A nanobody against chloroplast translation initiation factor IF-1

The surface this nanobody covers is made of short strands and the loops beside them, with hydrophobic side chains, acidic groups and an exposed strand edge. It belongs to chloroplast translation initiation factor IF-1 from Chlorophyceae. All structures and binding effects described here come from computation, and none was measured in a laboratory.

Target sequence: MNQLKKSFSPTEGKKDQNNLINDPQKNKQKKQKKLVDMEGLVTHNLSNGKFRLKLENGVEVIGHLSGKIRQNRIKIVVGDKVTVELSPYDLTKGRITYRHR

Starting nanobody: QVQLQESGGGLVQAGGSLRLSCAASGSTSSFWLIGWYRQAPGKEREFVAGIFSNGSTHYADSVKGRFTISRDNAKNTVYLQMNSLKPEDTAVYYCAVQNLVPVGGGSYRFRPLIYWGQGTQVTVSS

Numbering runs sequentially along each chain, without an antibody scheme. Residues belong to the binder unless marked as the target's. Each candidate is compared with the parent sequence, the best design up to that point.

Leu100 in CDR3 rests on target Val36, while Phe110 lies against target Lys34 and pairs its backbone with target Leu35 and Asp37. What does L100E+F110Q do?

Prediction: The modelled interface deteriorates sharply, and no reliable pose emerges. Polar replacements may suit these packing sites poorly, though their effects cannot be separated.

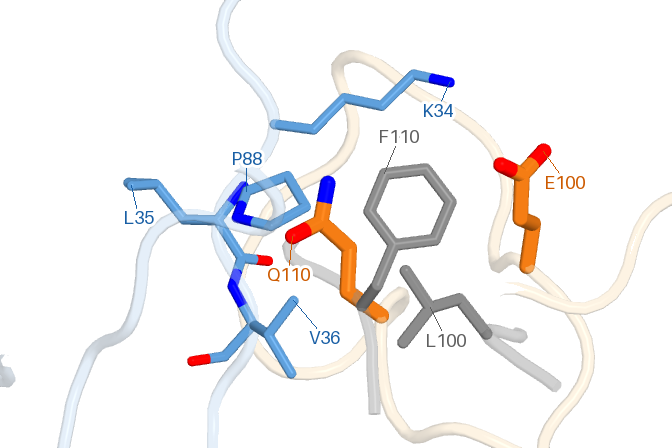
L100E+F110Q on the parent's pose near target Lys34, Leu35, Val36 and Pro88, with old side chains gray, new ones orange and target residues blue. Here and below, any dashes link polar atoms that lie close in one sampled model; the text goes by what most predictions agree on, which may be fewer bonds.

Trp32 in CDR1 covers target Val36, Met38, Leu86 and Leu91, and Arg111 forms a salt bridge with target Glu56. How does W32F+R111H fare?

Prediction: This candidate is predicted to bind more weakly. The binder shifts, Phe32 retains only target Val36, His111 finds no stable partner, and Arg109 loses its salt bridges. The smaller ring probably covers the hydrophobic patch less well.

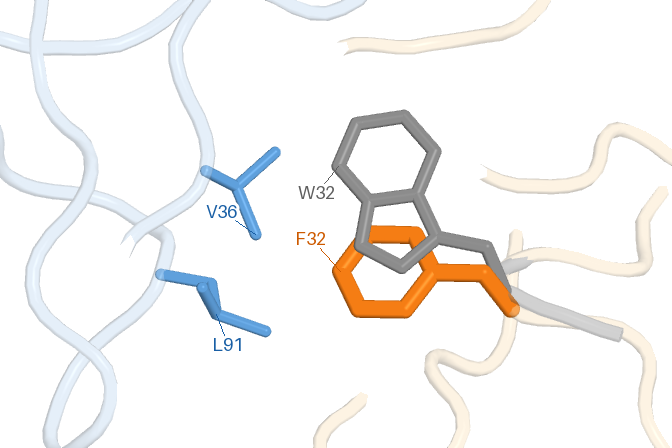
W32F beside target Val36 and Leu91, with the old binder overlaid on the new pose.

Neither Ser56 in CDR2 nor Val103 in CDR3 has a lasting contact with the target. What follows from S56G+V103R?

Prediction: Predicted binding is stronger, and this becomes the parent sequence. Arg103 forms a salt bridge with target Asp37, while Gly56 stays free. Trp32 gains a hydrogen bond to the backbone of target Pro88, and both Trp32 and Phe52 meet target Tyr89. The charge pair may help, but neither mutation is tested alone.

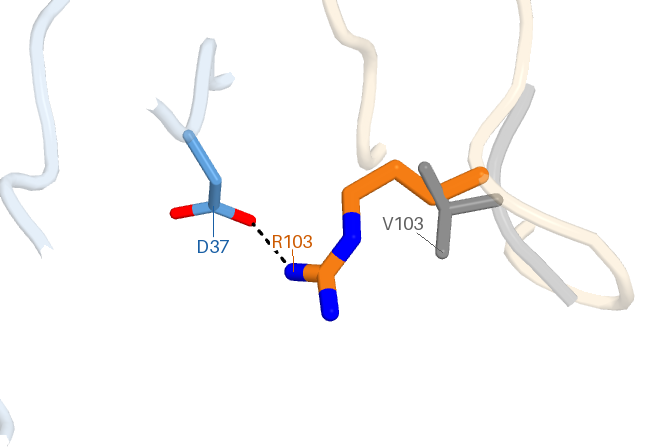
V103R beside target Asp37.

His58 in CDR2 sits on target Val59 and Leu91. Tyr108 in CDR3 touches target Gln32 and pairs its backbone with target Leu35. Where does H58N+Y108G lead?

Prediction: The modelled interface deteriorates. In a shifted pose, Asn58 only grazes target Val59 and Glu60, and Gly108 grazes target Lys33. Packing against target Tyr89 also disappears, which may contribute.

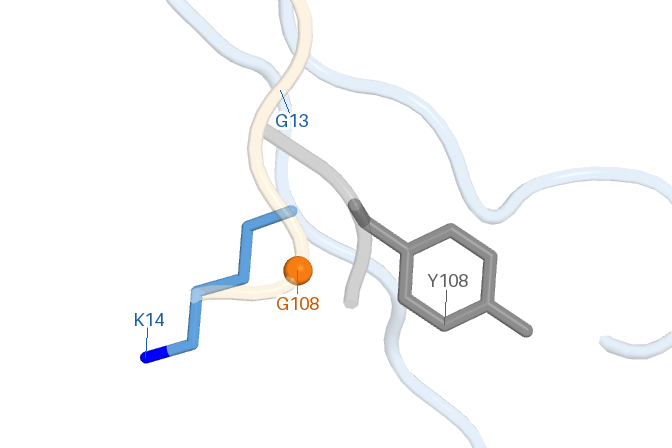
Y108G with target Gly13 and Lys14, the old binder overlaid on the new pose.

What about Y108G alone, removing the ring that touches target Gln32?

Prediction: The modelled interface improves, and the mutation joins the parent sequence. Gly108 merely brushes target Lys34 and Leu35, His58 gains target Thr92, and Trp32 loses target Tyr89. These contacts do not explain the gain, but the comparison suggests that H58N was the liability in the previous candidate.

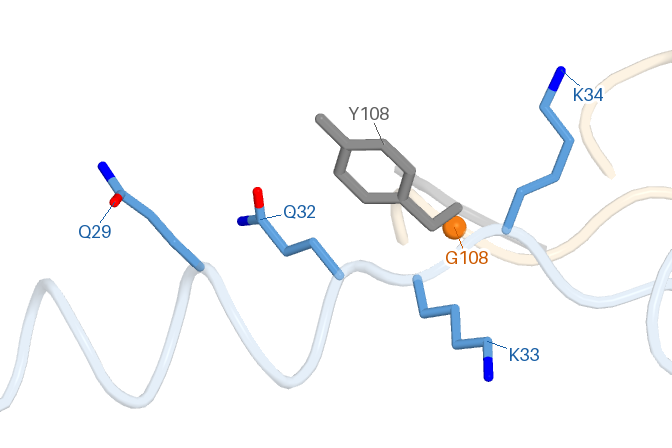
Y108G near target Gln29, Gln32, Lys33 and Lys34.

Phe52 in CDR2 leans on target Tyr89 and Leu91, whereas Ser107 has no regular partner. What is the effect of F52S+S107A?

Prediction: Predicted binding is about the same, so the parent sequence stays. Ser52 leaves the target, and Ala107 just reaches target Gln32. As the pose moves, Leu33 settles on target Leu91 and Asn54 bonds to the backbone of target Tyr89, perhaps offsetting the lost ring.

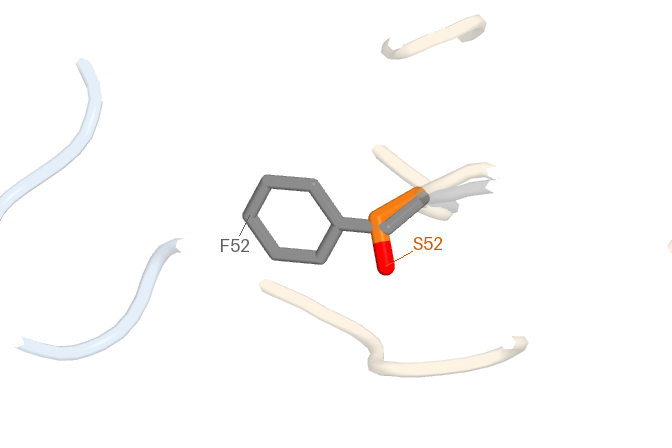
F52S with the old binder overlaid on the new pose, and no target residue near enough to draw.

Leu33 in CDR1 makes only glancing contact with target Leu91. What happens with L33M?

Prediction: Predicted binding is weaker. Met33 only skims target Asn57 and Leu91, and Arg109 now lies near the like charge of target Arg95. In this setting, methionine seems to add little packing to offset possible repulsion.

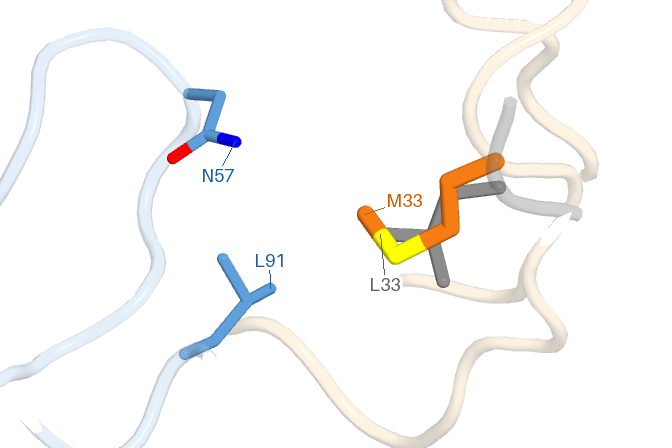
L33M beside target Asn57 and Leu91.

Asn54 touches target Tyr89, Gln98 hydrogen-bonds to target Asn57, and Phe110 lines the target's strand edge beside its Lys34. How does the target receive N54D+Q98M+F110R?

Prediction: The modelled interface deteriorates severely, leaving no trustworthy pose. Methionine cannot reproduce the glutamine's hydrogen bond, and arginine would bring positive charge toward target Lys34. Any of the mutations could contribute.

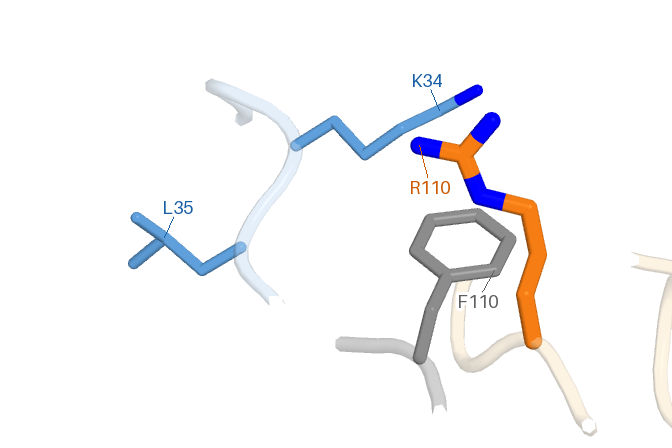
F110R on the parent's pose, beside target Lys34 and Leu35.

Within CDR3, Leu100 contacts target Val36, Arg103 contacts target Asp37, and Gly108 brushes target Lys34 and Leu35. What comes of L100M+R103P+G108P?

Prediction: Predicted binding is far weaker, with no dependable pose. Proline restricts the backbone and lacks an amide hydrogen, so the loop may no longer fit the target's strand. Losing leucine may matter too.

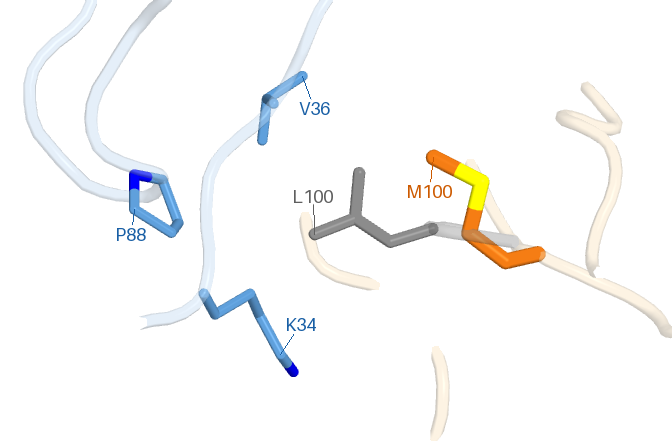
L100M on the parent's pose, near target Lys34, Val36 and Pro88.

Leu33 grazes target Leu91, Phe52 rests on target Tyr89 and Leu91, and His58 touches target Leu91 and Thr92. What does L33M+F52I+H58N bring?

Prediction: The candidate is predicted to bind more tightly and becomes the parent sequence. In a shifted pose, Met33 and Asn58 both pack against target Val59 and Leu91, and Ile52 retains the phenylalanine's partners. Asn58 hydrogen-bonds to the backbone of target Glu60 and Leu91, and Asn54 to that of target Tyr89. L33M and H58N each appeared in weaker candidates earlier, so their value seems to depend on their neighbours.

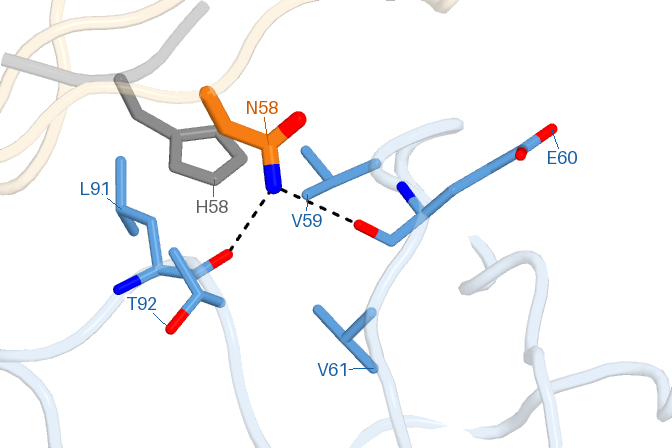
H58N among target Val59, Glu60, Val61, Leu91 and Thr92.

Leu100 still sits on target Val36, and Arg103 forms a salt bridge with target Asp37. How does L100F+R103K compare?

Prediction: The modelled interface deteriorates greatly. Lys103 keeps the salt bridge and Phe100 adds target Pro88, but the binder moves and Gly108 loses its backbone bond to target Leu35. The bulkier ring may push CDR3 out of position.

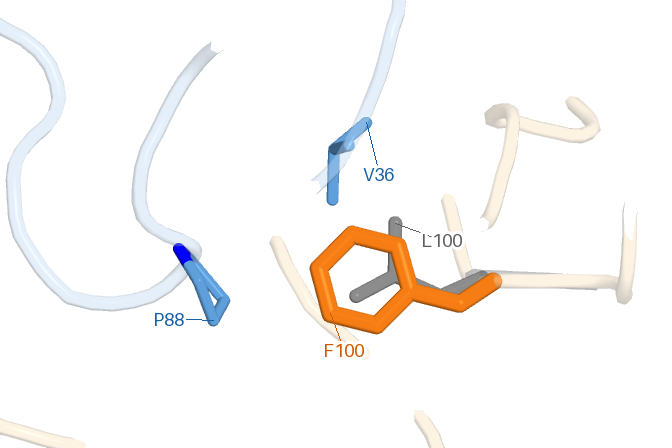
L100F beside target Val36 and Pro88.

Gly108 and Phe110 pair with the target's backbone, and Arg109 between them forms salt bridges with target Asp37 and Glu85. What is the result of G108T+R109Q+F110H?

Prediction: Predicted binding is essentially unchanged, and the parent sequence remains. The backbone pairing survives, Gln109 hydrogen-bonds to the same acids, and His110 still lies against target Lys34, although Arg103 loses target Asp37. Neutral hydrogen bonds can apparently stand in for charge pairs here.

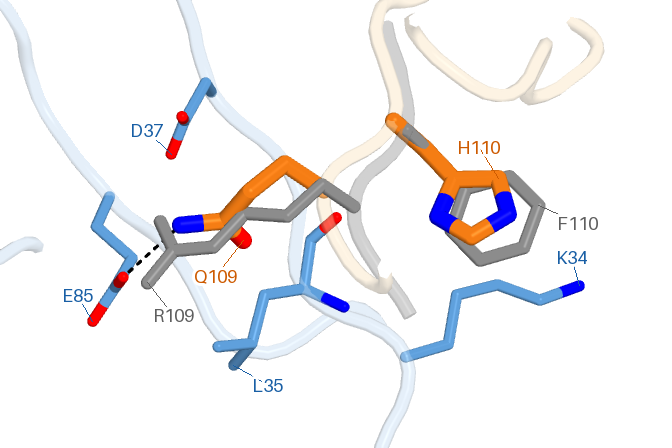
R109Q+F110H with target Lys34, Leu35, Asp37 and Glu85.

Trp32 now spans target Val36, Met38, Pro88 and Leu91 and bonds to the backbone of that proline. What does W32K do?

Prediction: This candidate is predicted to bind much more weakly. Lys32 holds no lasting contact, the pose shifts, and Asn58 loses its hydrogen bonds. A flexible, charged chain is a poor match for a hydrophobic patch, and this lone mutation suggests that tryptophan anchors the interface.

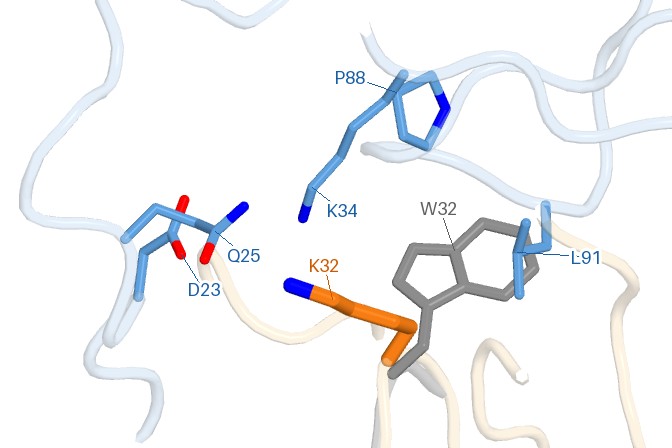
W32K with target Asp23, Gln25, Lys34, Pro88 and Leu91, the old binder overlaid on the new pose.

With Trp32 on that patch and Gly108 and Phe110 along the target's strand edge, how does W32F+G108S+F110I turn out?

Prediction: Predicted binding is much weaker. Phe32 keeps the same packing partners but cannot hydrogen-bond to target Pro88. Ser108 and Ile110 maintain the backbone pairing, while Arg103 loses packing on target Asp37. The missing indole bond is a plausible cause, though losing the ring at 110 may also count.

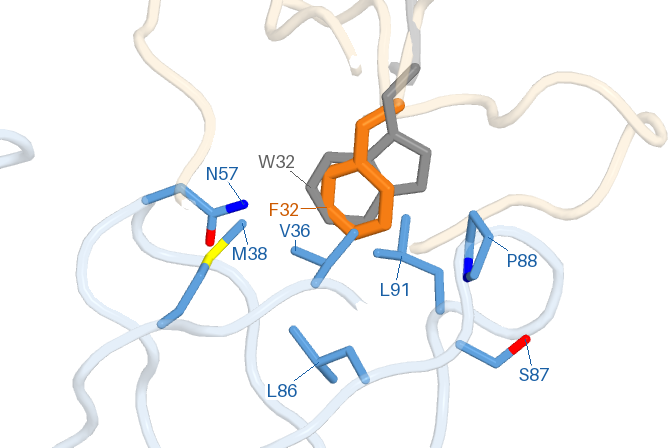
W32F near target Val36, Met38, Leu86, Pro88 and Leu91, the old binder overlaid on the new pose.

Gly108 meets target Leu35 through its backbone alone. What difference does G108R make?

Prediction: The modelled interface is about as good as before, and the mutation is not kept. Arg108 makes the same backbone bond and adds nothing, suggesting that its side chain has little to engage.

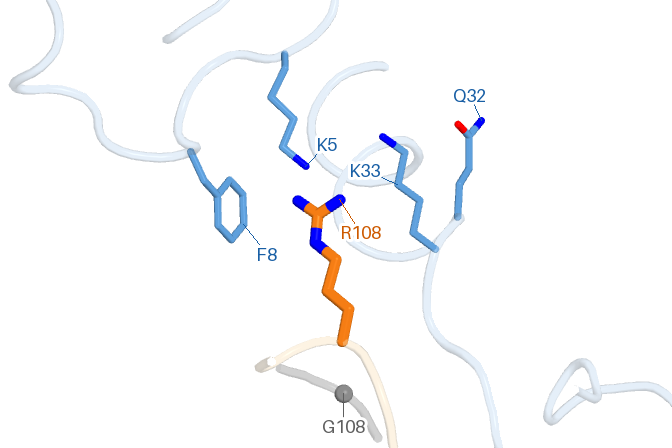
G108R with target Lys5, Phe8, Gln32 and Lys33.

Asn58 bonds to the backbone of target Glu60 and Leu91, Arg103 pairs with target Asp37, and Gly108 with target Leu35. Where does N58S+R103S+G108D leave the design?

Prediction: Predicted binding hardly changes, so the parent sequence stands. Ser58 keeps only packing on target Leu91, and Ser103 loses the salt bridge. Asp108 retains the backbone bond and touches target Lys33. Either that contact compensates or the lost bonds are dispensable.

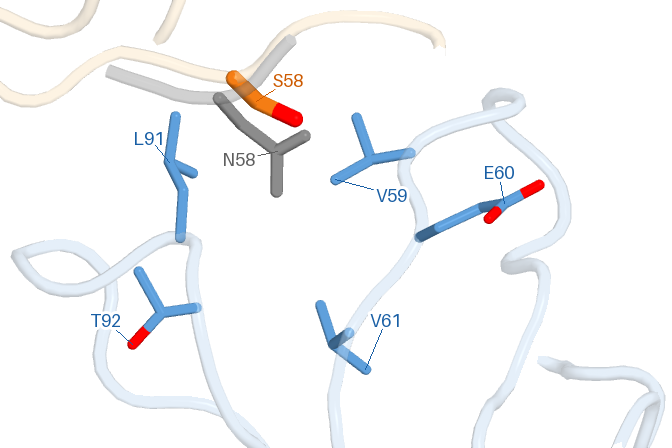
N58S among target Val59, Glu60, Val61, Leu91 and Thr92.

Leu100 rests on target Val36, Pro112 rests on target Met38, and Ile114 skims target Asn57. What follows from L100Y+P112Y+I114G?

Prediction: The modelled interface deteriorates badly. Tyr100 trades target Val36 for target Lys34, Tyr112 adds target Glu56 and Asn57, and Gly114 is out of contact. The pose shifts and Gly108 loses its backbone bond, again suggesting that bulk at 100 displaces the loop.

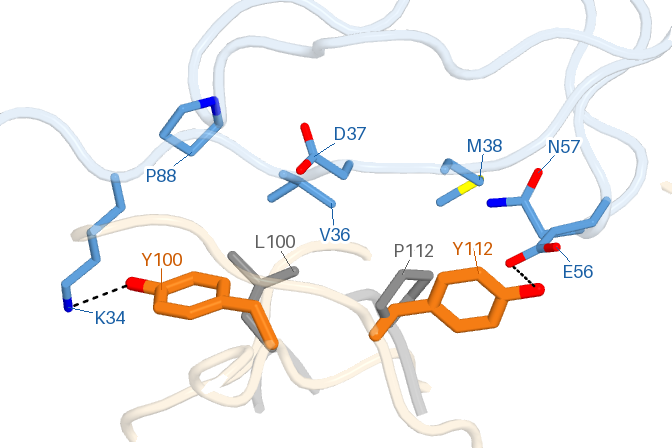
L100Y+P112Y near target Lys34, Val36, Met38, Glu56 and Asn57.

Asn54 bonds to the backbone of target Tyr89, Asn58 to that of target Glu60 and Leu91, and Gln98 to target Asn57. How does N54G+N58T+Q98V fare?

Prediction: Predicted binding is weaker. Gly54 and Val98 fall out of contact, Thr58 packs without hydrogen bonding, and Met33 leaves target Leu91. Removing these amides together probably costs too much polar anchoring.

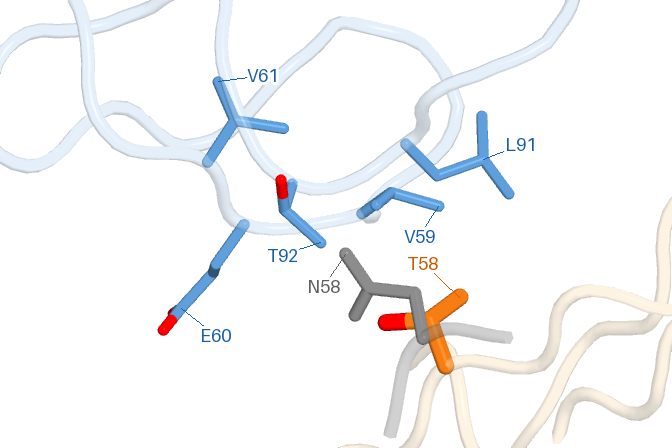
N58T among target Val59, Glu60, Val61, Leu91 and Thr92.

The best design overall carries L33M+F52I+S56G+H58N+V103R+Y108G. It has a confidently modelled interface and is predicted to bind far more tightly than the starting nanobody.

Final sequence: QVQLQESGGGLVQAGGSLRLSCAASGSTSSFWMIGWYRQAPGKEREFVAGIISNGGTNYADSVKGRFTISRDNAKNTVYLQMNSLKPEDTAVYYCAVQNLVPRGGGSGRFRPLIYWGQGTQVTVSS

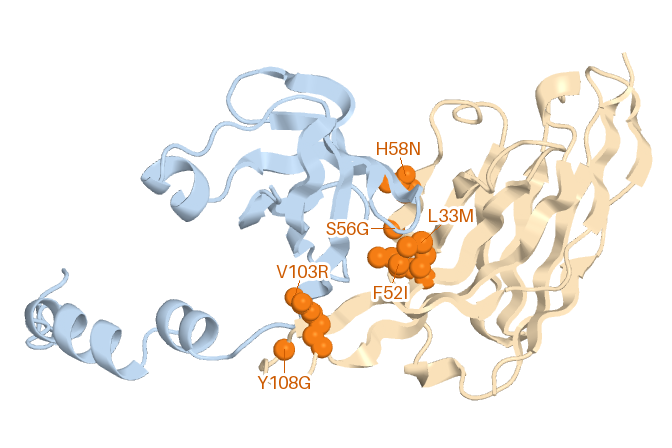
The whole final complex, with the target pale blue, the binder pale orange and side chains that differ from the start as orange spheres.

For this target, the predictions favor tryptophan at 32, covering the hydrophobic patch and bonding to target Pro88, and leucine at 100 against target Val36. Every candidate that replaces Leu100 fares much worse, though each carries other mutations. They also favor Met33, Ile52 and Asn58 as a group around target Leu91, with the amides of Asn54 and Gln98 supplying hydrogen bonds. Framework Tyr37 and Phe47, never varied, cover target Asn57 to Val59.

Along the target's strand edge, the predictions favor intact backbone pairing through 108 and 110, with a ring at 110 and a hydrogen-bond donor at 109 facing target Asp37 and Glu85. Glycine suffices at 108, and arginine at 103 suits target Asp37 without appearing essential. They argue against a smaller ring or a charge at 32, aromatic bulk or a charge at 100, new prolines in CDR3, and removing the interface amides together.